User: The target is Co-chaperone DjlA N-terminal domain-containing protein, from Alphaproteobacteria.

Target sequence: MFNLFTKKKQTPSEQKINDDVLAVIYLMIEAANIDEVFEEREKKIIATIIKNQFQIESDSVVEETIEKVNENLRDNADLITHTKKVKDSWSLEKRKEVIEMLWKVCLIDNNVDPYEDMLIRKIAGLLYVEAKDSNDAKKKALSSLEK

Starting minibinder: SEEEYDEARERLVRHLERLDDWFYANRDNIDEEVIEEVIRRLVKLVKEFPDQFTPETLRRIVRRLLRHNGYSKADQEYVFRRVLDEFEELQQ

Folding the sequences together gives this model.
Amino acid sequence: MFNLFTKKKQTPSEQKINDDVLAVIYLMIEAANIDEVFEEREKKIIATIIKNQFQIESDSVVEETIEKVNENLRDNADLITHTKKVKDSWSLEKRKEVIEMLWKVCLIDNNVDPYEDMLIRKIAGLLYVEAKDSNDAKKKALSSLEK
Amino acid sequence: SEEEYDEARERLVRHLERLDDWFYANRDNIDEEVIEEVIRRLVKLVKEFPDQFTPETLRRIVRRLLRHNGYSKADQEYVFRRVLDEFEELQQ
Repeated sequence: MFNLFTKKKQTPSEQKINDDVLAVIYLMIEAANIDEVFEEREKKIIATIIKNQFQIESDSVVEETIEKVNENLRDNADLITHTKKVKDSWSLEKRKEVIEMLWKVCLIDNNVDPYEDMLIRKIAGLLYVEAKDSNDAKKKALSSLEK
Repeated sequence: SEEEYDEARERLVRHLERLDDWFYANRDNIDEEVIEEVIRRLVKLVKEFPDQFTPETLRRIVRRLLRHNGYSKADQEYVFRRVLDEFEELQQ
């Protein structure tokens, strides 16, 4: 039936990031982007989270994806489209992990401004993650950064 | 006091969420009347929470909030300048 030497072949250029993962990357970059310069430090941290969380092995794929998403943010932001994609595609437990990732990105400076706080709360609501679970995710993110 | 600051922060975040919802609901009819109402609402926000902003955080919050809701770059700059003027008057 199946050939033992046949494997599902995927090249880096053919291995595109799925639309649901792209939506999460969009939400992360939107939350981290302060409105002027997307700093290299923030880019590296987001890239590391994306690689580890989504097991994407290619640094160049991750970096190209971040730049593409950041360019799209300059034109128009659309939280509803991206949160709907994540809500429709991911379990509640995975959606809670998204909220934790958002808190981690915004807490890099140990200071979440009111807009970032509002944005993460709004995203949590759109993902049907309750406020209690979002607060728990914030606490987990804070404890992971206290080193 | 620090407790009053933290409570004001929580209220500010809730007000920002309601304001964002209002901007979203009015995004299809951005005209001069909507722009003046946006300014009025943002000035009210700043006056209610004066200790929660600096000029830099105000610029970032206003521009990101308006960009999220489809306002042009020119409108973002105009609104920010109008709100900044009111904020700076409060600080004097």

All structures and binding effects here are computed, not measured.

The first trial combines p.Arg59Asn, p.Arg60Lys and p.Arg64Ile in the binder's third helix. Arg59 has no steady contact, Arg60 forms a salt bridge with target Asp113, and Arg64 hydrogen-bonds to the backbone of target Glu30 while touching Asn33 and Tyr115. What happens?

Model: Computed binding goes down, so the start remains the working design. Lys60 keeps the salt bridge and Asn59 stays free. Ile64 meets target Ile34 and Tyr115, but its side chain cannot hydrogen-bond, a possible cost that this combination does not isolate.

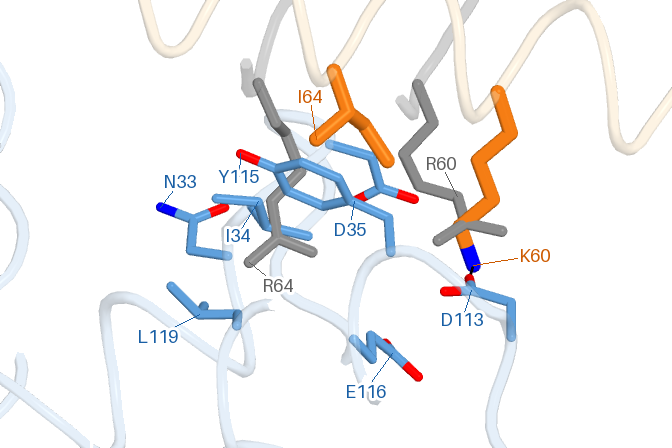
Binder edits p.Arg64Ile and p.Arg60Lys near target Ile34, Asp113 and Tyr115, with old side chains gray, new ones orange and target residues blue. Here and below, any dashes link polar atoms that lie close in one sampled model; the text counts only contacts that most of the models share.

User: What about p.Arg9Met, p.Leu65Phe and p.Arg67Ala? Arg9, in the first helix, touches target Pro114 and hydrogen-bonds to the Val112 backbone. Leu65 rests on target Tyr115, and Arg67 grazes Asp35.

Model: These are predicted to weaken binding and are dropped. The binder shifts, Met9 lies against target Asp117, and neither Phe65 nor Ala67 holds a contact. Losing the hydrogen bond or the Tyr115 packing could contribute.

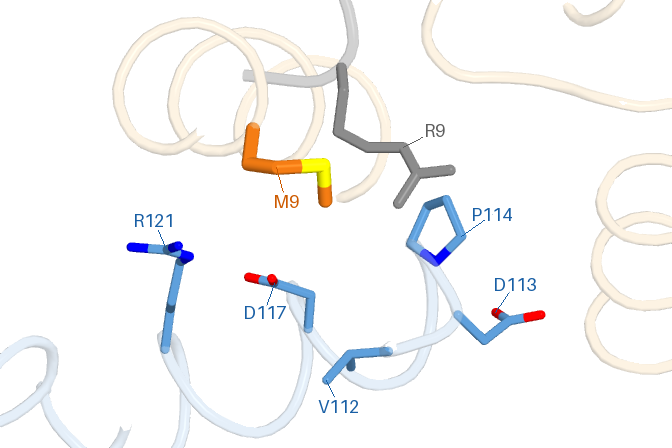
Binder edit p.Arg9Met near target Val112, Pro114 and Asp117.

User: And p.Arg59Lys alone, where the arginine makes no lasting contact?

Model: Computed binding is essentially unchanged, and Arg59 stays. Lysine keeps the charge and likewise engages nothing on the target.

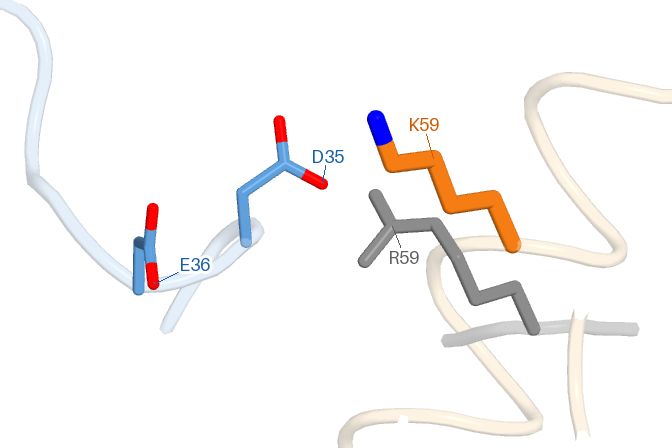
Binder edit p.Arg59Lys with target Asp35 and Glu36.

User: Next are p.Val13Ala and p.Glu17Asn in the first helix. Val13 sits against target Pro114, Asp117 and Met118, and Glu17 against Lys122.

Model: The pair is predicted to weaken binding and is not kept. Asn17 touches target Met118 and hydrogen-bonds to Lys122, but Ala13 reaches only Met118. Thinner hydrophobic packing is a plausible cause.

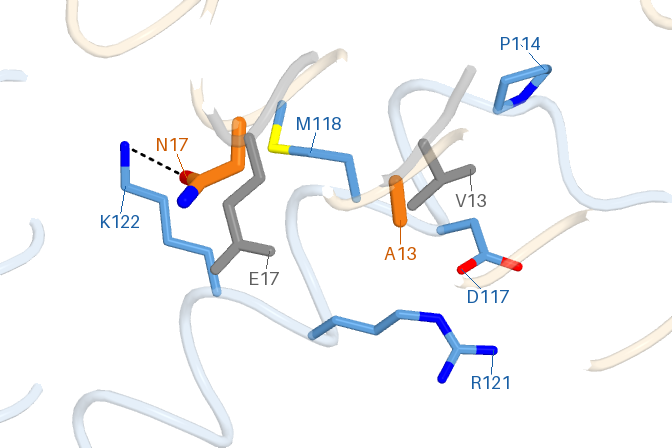
Binder edits p.Val13Ala and p.Glu17Asn near target Pro114, Met118 and Lys122.

User: How do p.Leu16Ala, p.His68Trp and p.Gly70Ala fare? Leu16 contacts target Pro114 and Met118, His68 hydrogen-bonds to Glu30 and Tyr115, and Gly70, in a binder loop, has no steady partner.

Model: Computed binding stays about level, so the working design stands. The binder repositions, with Trp68 hydrogen-bonding to target Glu30 and spreading across Ile34, Leu79, Met118, Leu119 and Lys122. Ala16 retains only Met118, and Ala70 skims Asp78. Gains and losses may cancel.

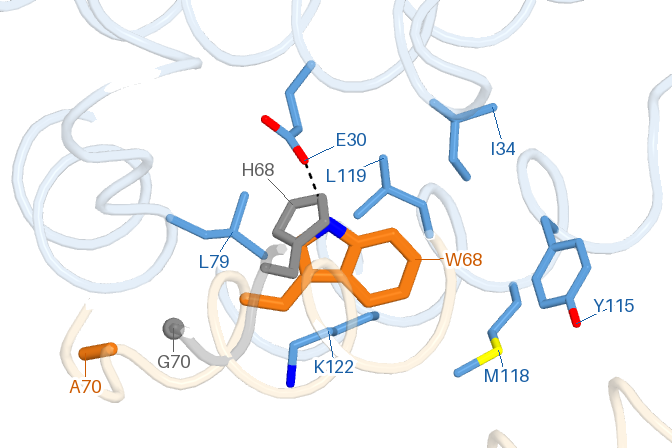
Binder edits p.His68Trp and p.Gly70Ala near target Glu30, Leu79 and Met118.

User: Consider p.Leu12Met, p.Arg64Met and p.Leu65Val. Leu12 touches target Pro114, Arg64 bonds to the Glu30 backbone, and Leu65 leans on Tyr115.

Model: Computed binding falls, and the edits are discarded. Met12 keeps target Pro114 and Met64 meets Ile34, Tyr115 and Met118, but the shorter Val65 hardly reaches Tyr115. The salt bridge from binder Glu10 to target Arg121 also goes. Either loss might matter.

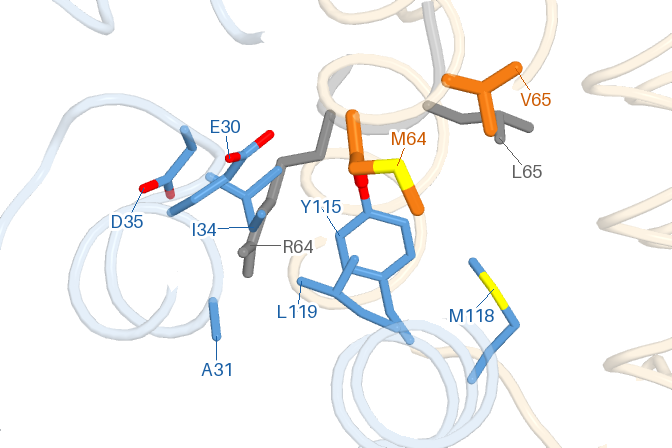
Binder edits p.Arg64Met and p.Leu65Val near target Ile34, Tyr115 and Met118.

User: What of p.Tyr24Gln with p.Arg59Ser? Tyr24, in the first helix, only brushes target Ile80, and Arg59 is unengaged.

Model: Predicted binding hardly moves, and neither is adopted. Gln24 still brushes Ile80 and Ser59 stays free, suggesting that both positions are peripheral here. Binder His68 loosens from target Glu30 and Tyr115 without evident cost.

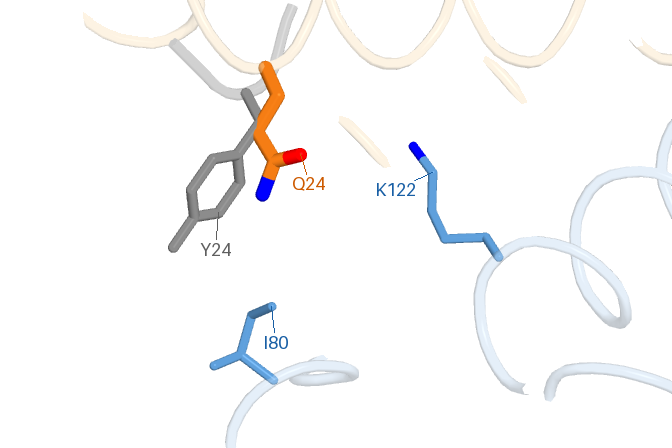
Binder edit p.Tyr24Gln with target Ile80 and Lys122.

User: Now p.Arg9His alone, replacing the arginine that touches target Pro114 and bonds to the Val112 backbone?

Model: This is predicted to strengthen binding and enters the working design. His9 nestles against target Val112 and Pro114 and hydrogen-bonds to Asp117. A compact polar ring probably suits this spot by combining packing with a bond to the carboxylate. Binder His68 again releases target Glu30 and Tyr115.

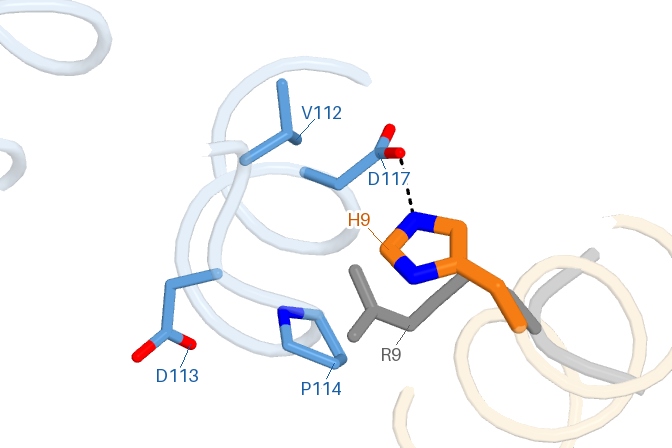
Binder edit p.Arg9His near target Val112, Pro114 and Asp117.

User: On that background come p.Arg60Asn and p.His68Gln. Arg60 now pairs with target Glu116, and His68 rests on Leu79.

Model: Computed binding goes up, and both are carried forward. Asn60 touches target Ile34 and hydrogen-bonds to the Asp35 backbone, while Gln68 keeps Leu79 and bonds to Glu30. These amide bonds may outweigh the lost salt bridges, including binder Asp21 to target Lys122, though neither edit is isolated.

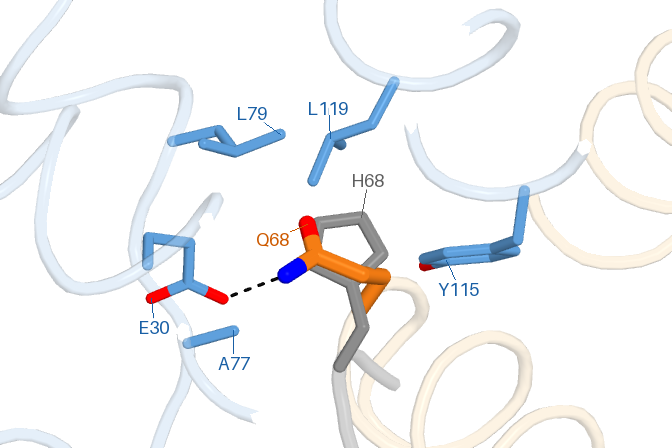
Binder edit p.His68Gln near target Glu30, Leu79 and Tyr115.

User: What does p.Arg14Glu do? Arg14, in the first helix, lies near the like-charged target Arg121.

Model: It leaves computed binding about the same and is not retained. Glu14 forms no steady contact, so the repulsion it removes is probably minor.

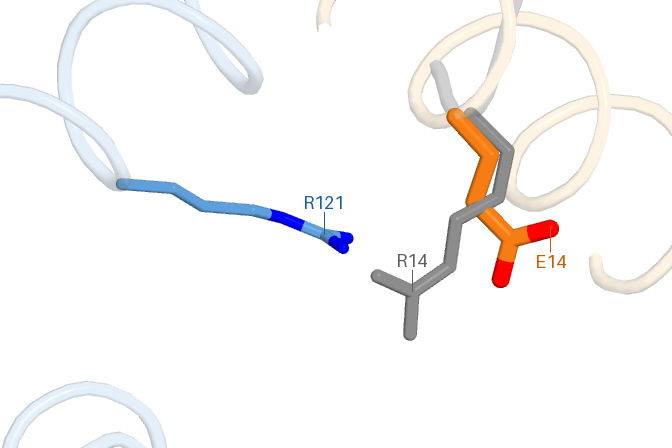
Binder edit p.Arg14Glu with target Arg121.

User: Take p.Asp20Ser, p.Thr57Lys and p.Arg64Ala. Asp20 touches target Met118 and pairs with Lys122, while Thr57, in the third helix, is free. Arg64 bonds to the backbone of target Glu30, Ala31 and Asn33, contacts Tyr115 and pairs with Glu116.

Model: Together they are predicted to strengthen binding and join the working design. Lys57 forms a salt bridge with target Asp113, Ser20 keeps Met118, and Ala64 sits on Tyr115. Binder Asp21 regains target Lys122, Tyr24 settles on Ile80, and Ile61 meets Tyr115. Arginine's bonds at 64 are thus dispensable here, perhaps because alanine allows a closer fit than isoleucine or methionine.

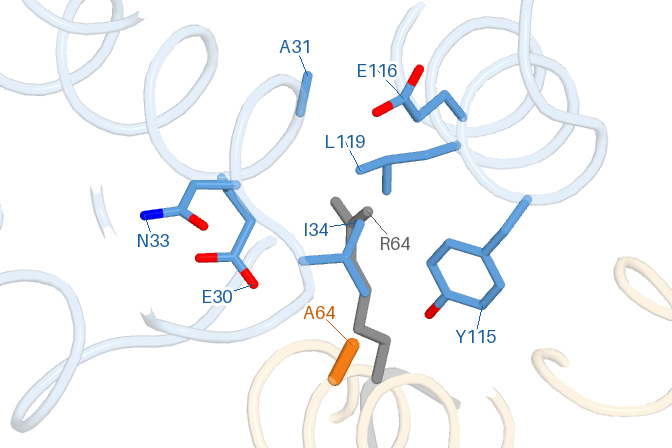
Binder edit p.Arg64Ala near target Glu30, Asn33, Tyr115 and Glu116.

User: What about the reversal p.Lys57Thr, replacing the lysine paired with target Asp113?

Model: Computed binding goes down, so Lys57 stays. Short, neutral threonine makes no steady contact, which suggests that the salt bridge contributes to the preceding gain.

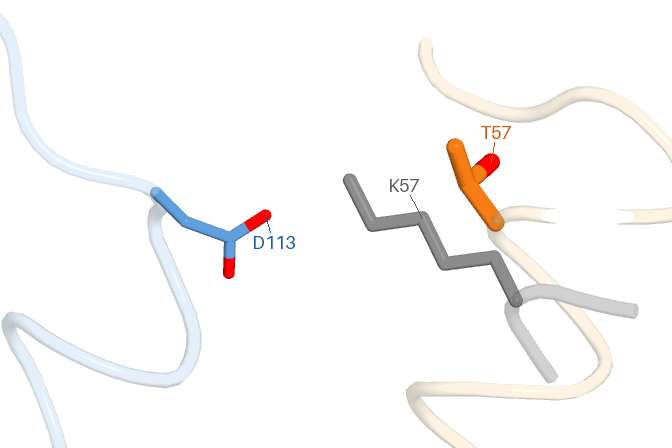
Binder edit p.Lys57Thr with target Asp113.

User: And p.Arg67Leu? Arg67 now forms salt bridges with target Glu30 and Glu36 and lies against Arg74.

Model: The edit is predicted to weaken binding and is set aside. Leu67 touches only target Ala77, and binder Gln68 loses its bonds to target Glu30 and the Leu79 backbone. This acidic patch appears to favor a long, positive side chain.

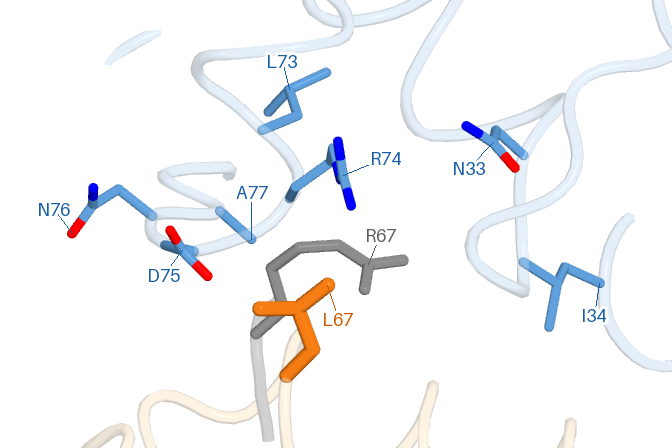
Binder edit p.Arg67Leu near target Arg74 and Ala77.

User: How about p.Leu16His, where leucine lies against target Pro114, Tyr115 and Met118?

Model: Computed binding drops sharply, so Leu16 remains. His16 has the same neighbors, but binder Arg67 loses target Glu30 and Gln68 loses its backbone bond to Leu79. Since alanine is tolerated in an earlier combination, the likely problem is a polar ring buried in a hydrophobic patch.

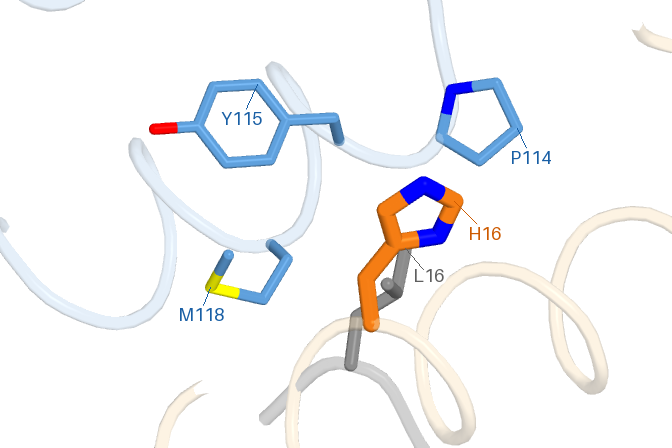
Binder edit p.Leu16His near target Pro114, Tyr115 and Met118.

User: Next come p.Glu17Arg and p.Asn69Gln. Glu17 now touches target Met118, and Asn69, ending the third helix, grazes Lys122.

Model: They are predicted to weaken binding greatly and are dropped. Arg17 lies against target Met118 and Lys122, while Gln69 holds nothing. Binder Lys57 and Arg67 lose their salt bridges to target Asp113 and Glu30, respectively. Positive charge beside Lys122 may unsettle the interface, although the edits cannot be separated.

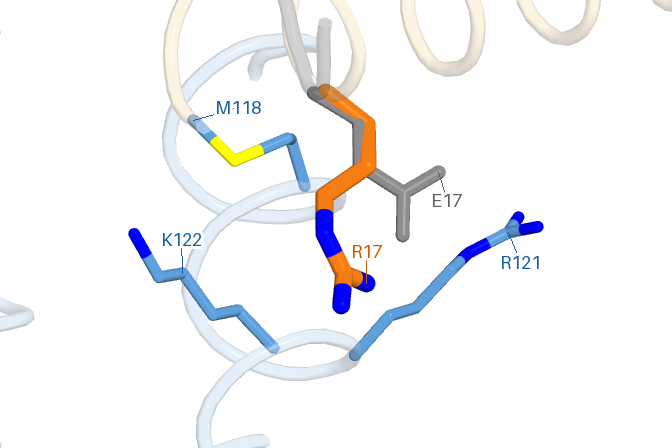
Binder edit p.Glu17Arg near target Met118, Arg121 and Lys122.

User: What about p.Glu10Gln, p.Arg63Ala and p.Lys73Tyr? Glu10 pairs with target Arg121, Arg63 skims Glu36, and Lys73, in the fourth helix, pairs with Asp75.

Model: Computed binding falls steeply, and none is kept. Gln10 just brushes target Asp117, Ala63 is free, and Tyr73 rests on Arg74. Neutral side chains cannot preserve the salt bridges, which probably explains much of the decline, though each edit's share is unknown.

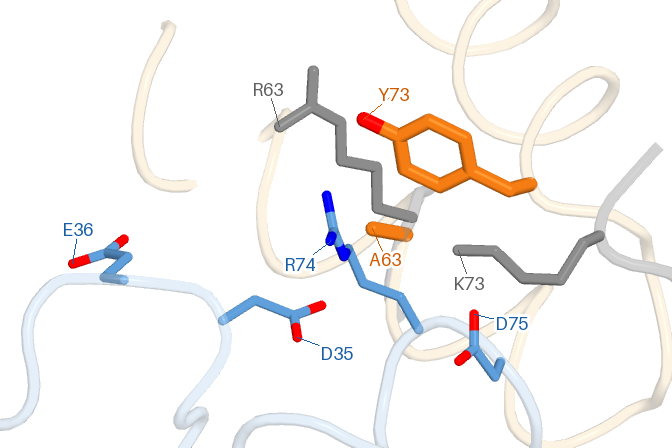
Binder edits p.Lys73Tyr and p.Arg63Ala near target Glu36, Arg74 and Asp75.

User: And p.Ser20Ala with p.Ile61Leu? Ser20 touches target Met118, and Ile61 touches Tyr115.

Model: The pair is predicted to weaken binding, leaving the working design as it is. Both new residues keep those partners, so their own contacts do not explain the result. Elsewhere, binder Asp21 loses target Lys122 and Gln68 loses its backbone bond to Leu79.

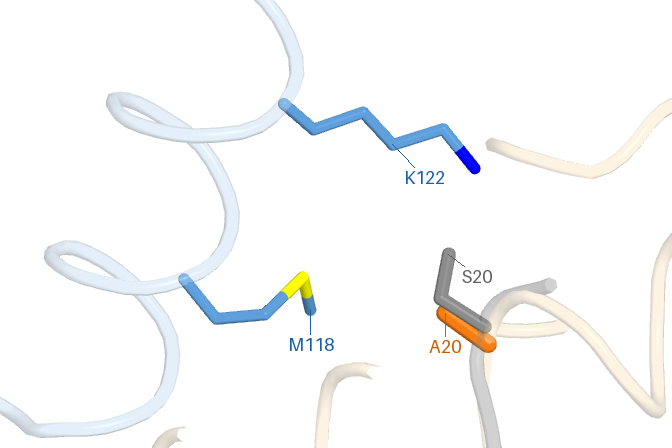
Binder edit p.Ser20Ala near target Met118 and Lys122.

User: Which design is best overall, and what does this target want?

Model: The best carries p.Arg9His, p.Asp20Ser, p.Thr57Lys, p.Arg60Asn, p.Arg64Ala and p.His68Gln. It has a confidently modelled interface and is predicted to bind far better than the start.

Final sequence: SEEEYDEAHERLVRHLERLSDWFYANRDNIDEEVIEEVIRRLVKLVKEFPDQFTPEKLRNIVRALLRQNGYSKADQEYVFRRVLDEFEELQQ

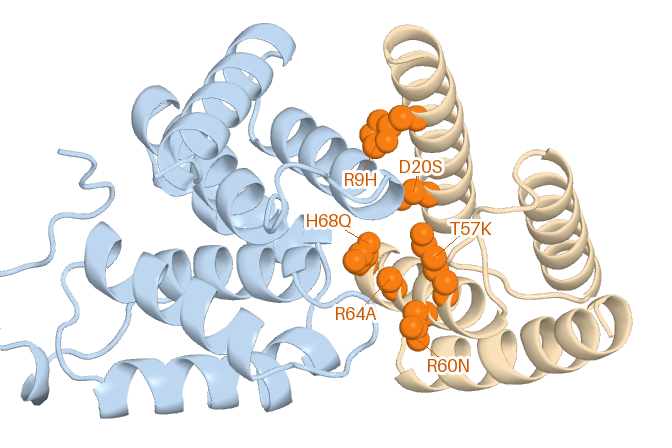
The final complex, with the target pale blue, the binder pale orange and side chains that differ from the start as orange spheres.

The predictions favor a hydrophobic center, with binder Leu12, Val13 and Leu16 covering target Pro114 and Met118, and binder Ile61, Ala64 and Leu65 against target Tyr115. At its edges they favor hydrogen-bonding side chains: binder His9 for target Asp117, and Gln68 for Glu30 and Tyr115.

They also favor complementary charges: binder Lys57 for target Asp113, Arg67 for Glu30 and Glu36, Lys73 for Asp75, Glu10 for Arg121, and Asp21 for Lys122. Single edits support His9, Leu16, Lys57 and Arg67 most directly, while binder positions 14 and 59 appear tolerant.

The predictions argue against histidine at binder position 16 and against removing the charge at 57 or 67. Less certainly, because the evidence comes from combined edits, they disfavor shrinking Val13, replacing Leu65, placing arginine at 17, or neutralizing Glu10 and Lys73.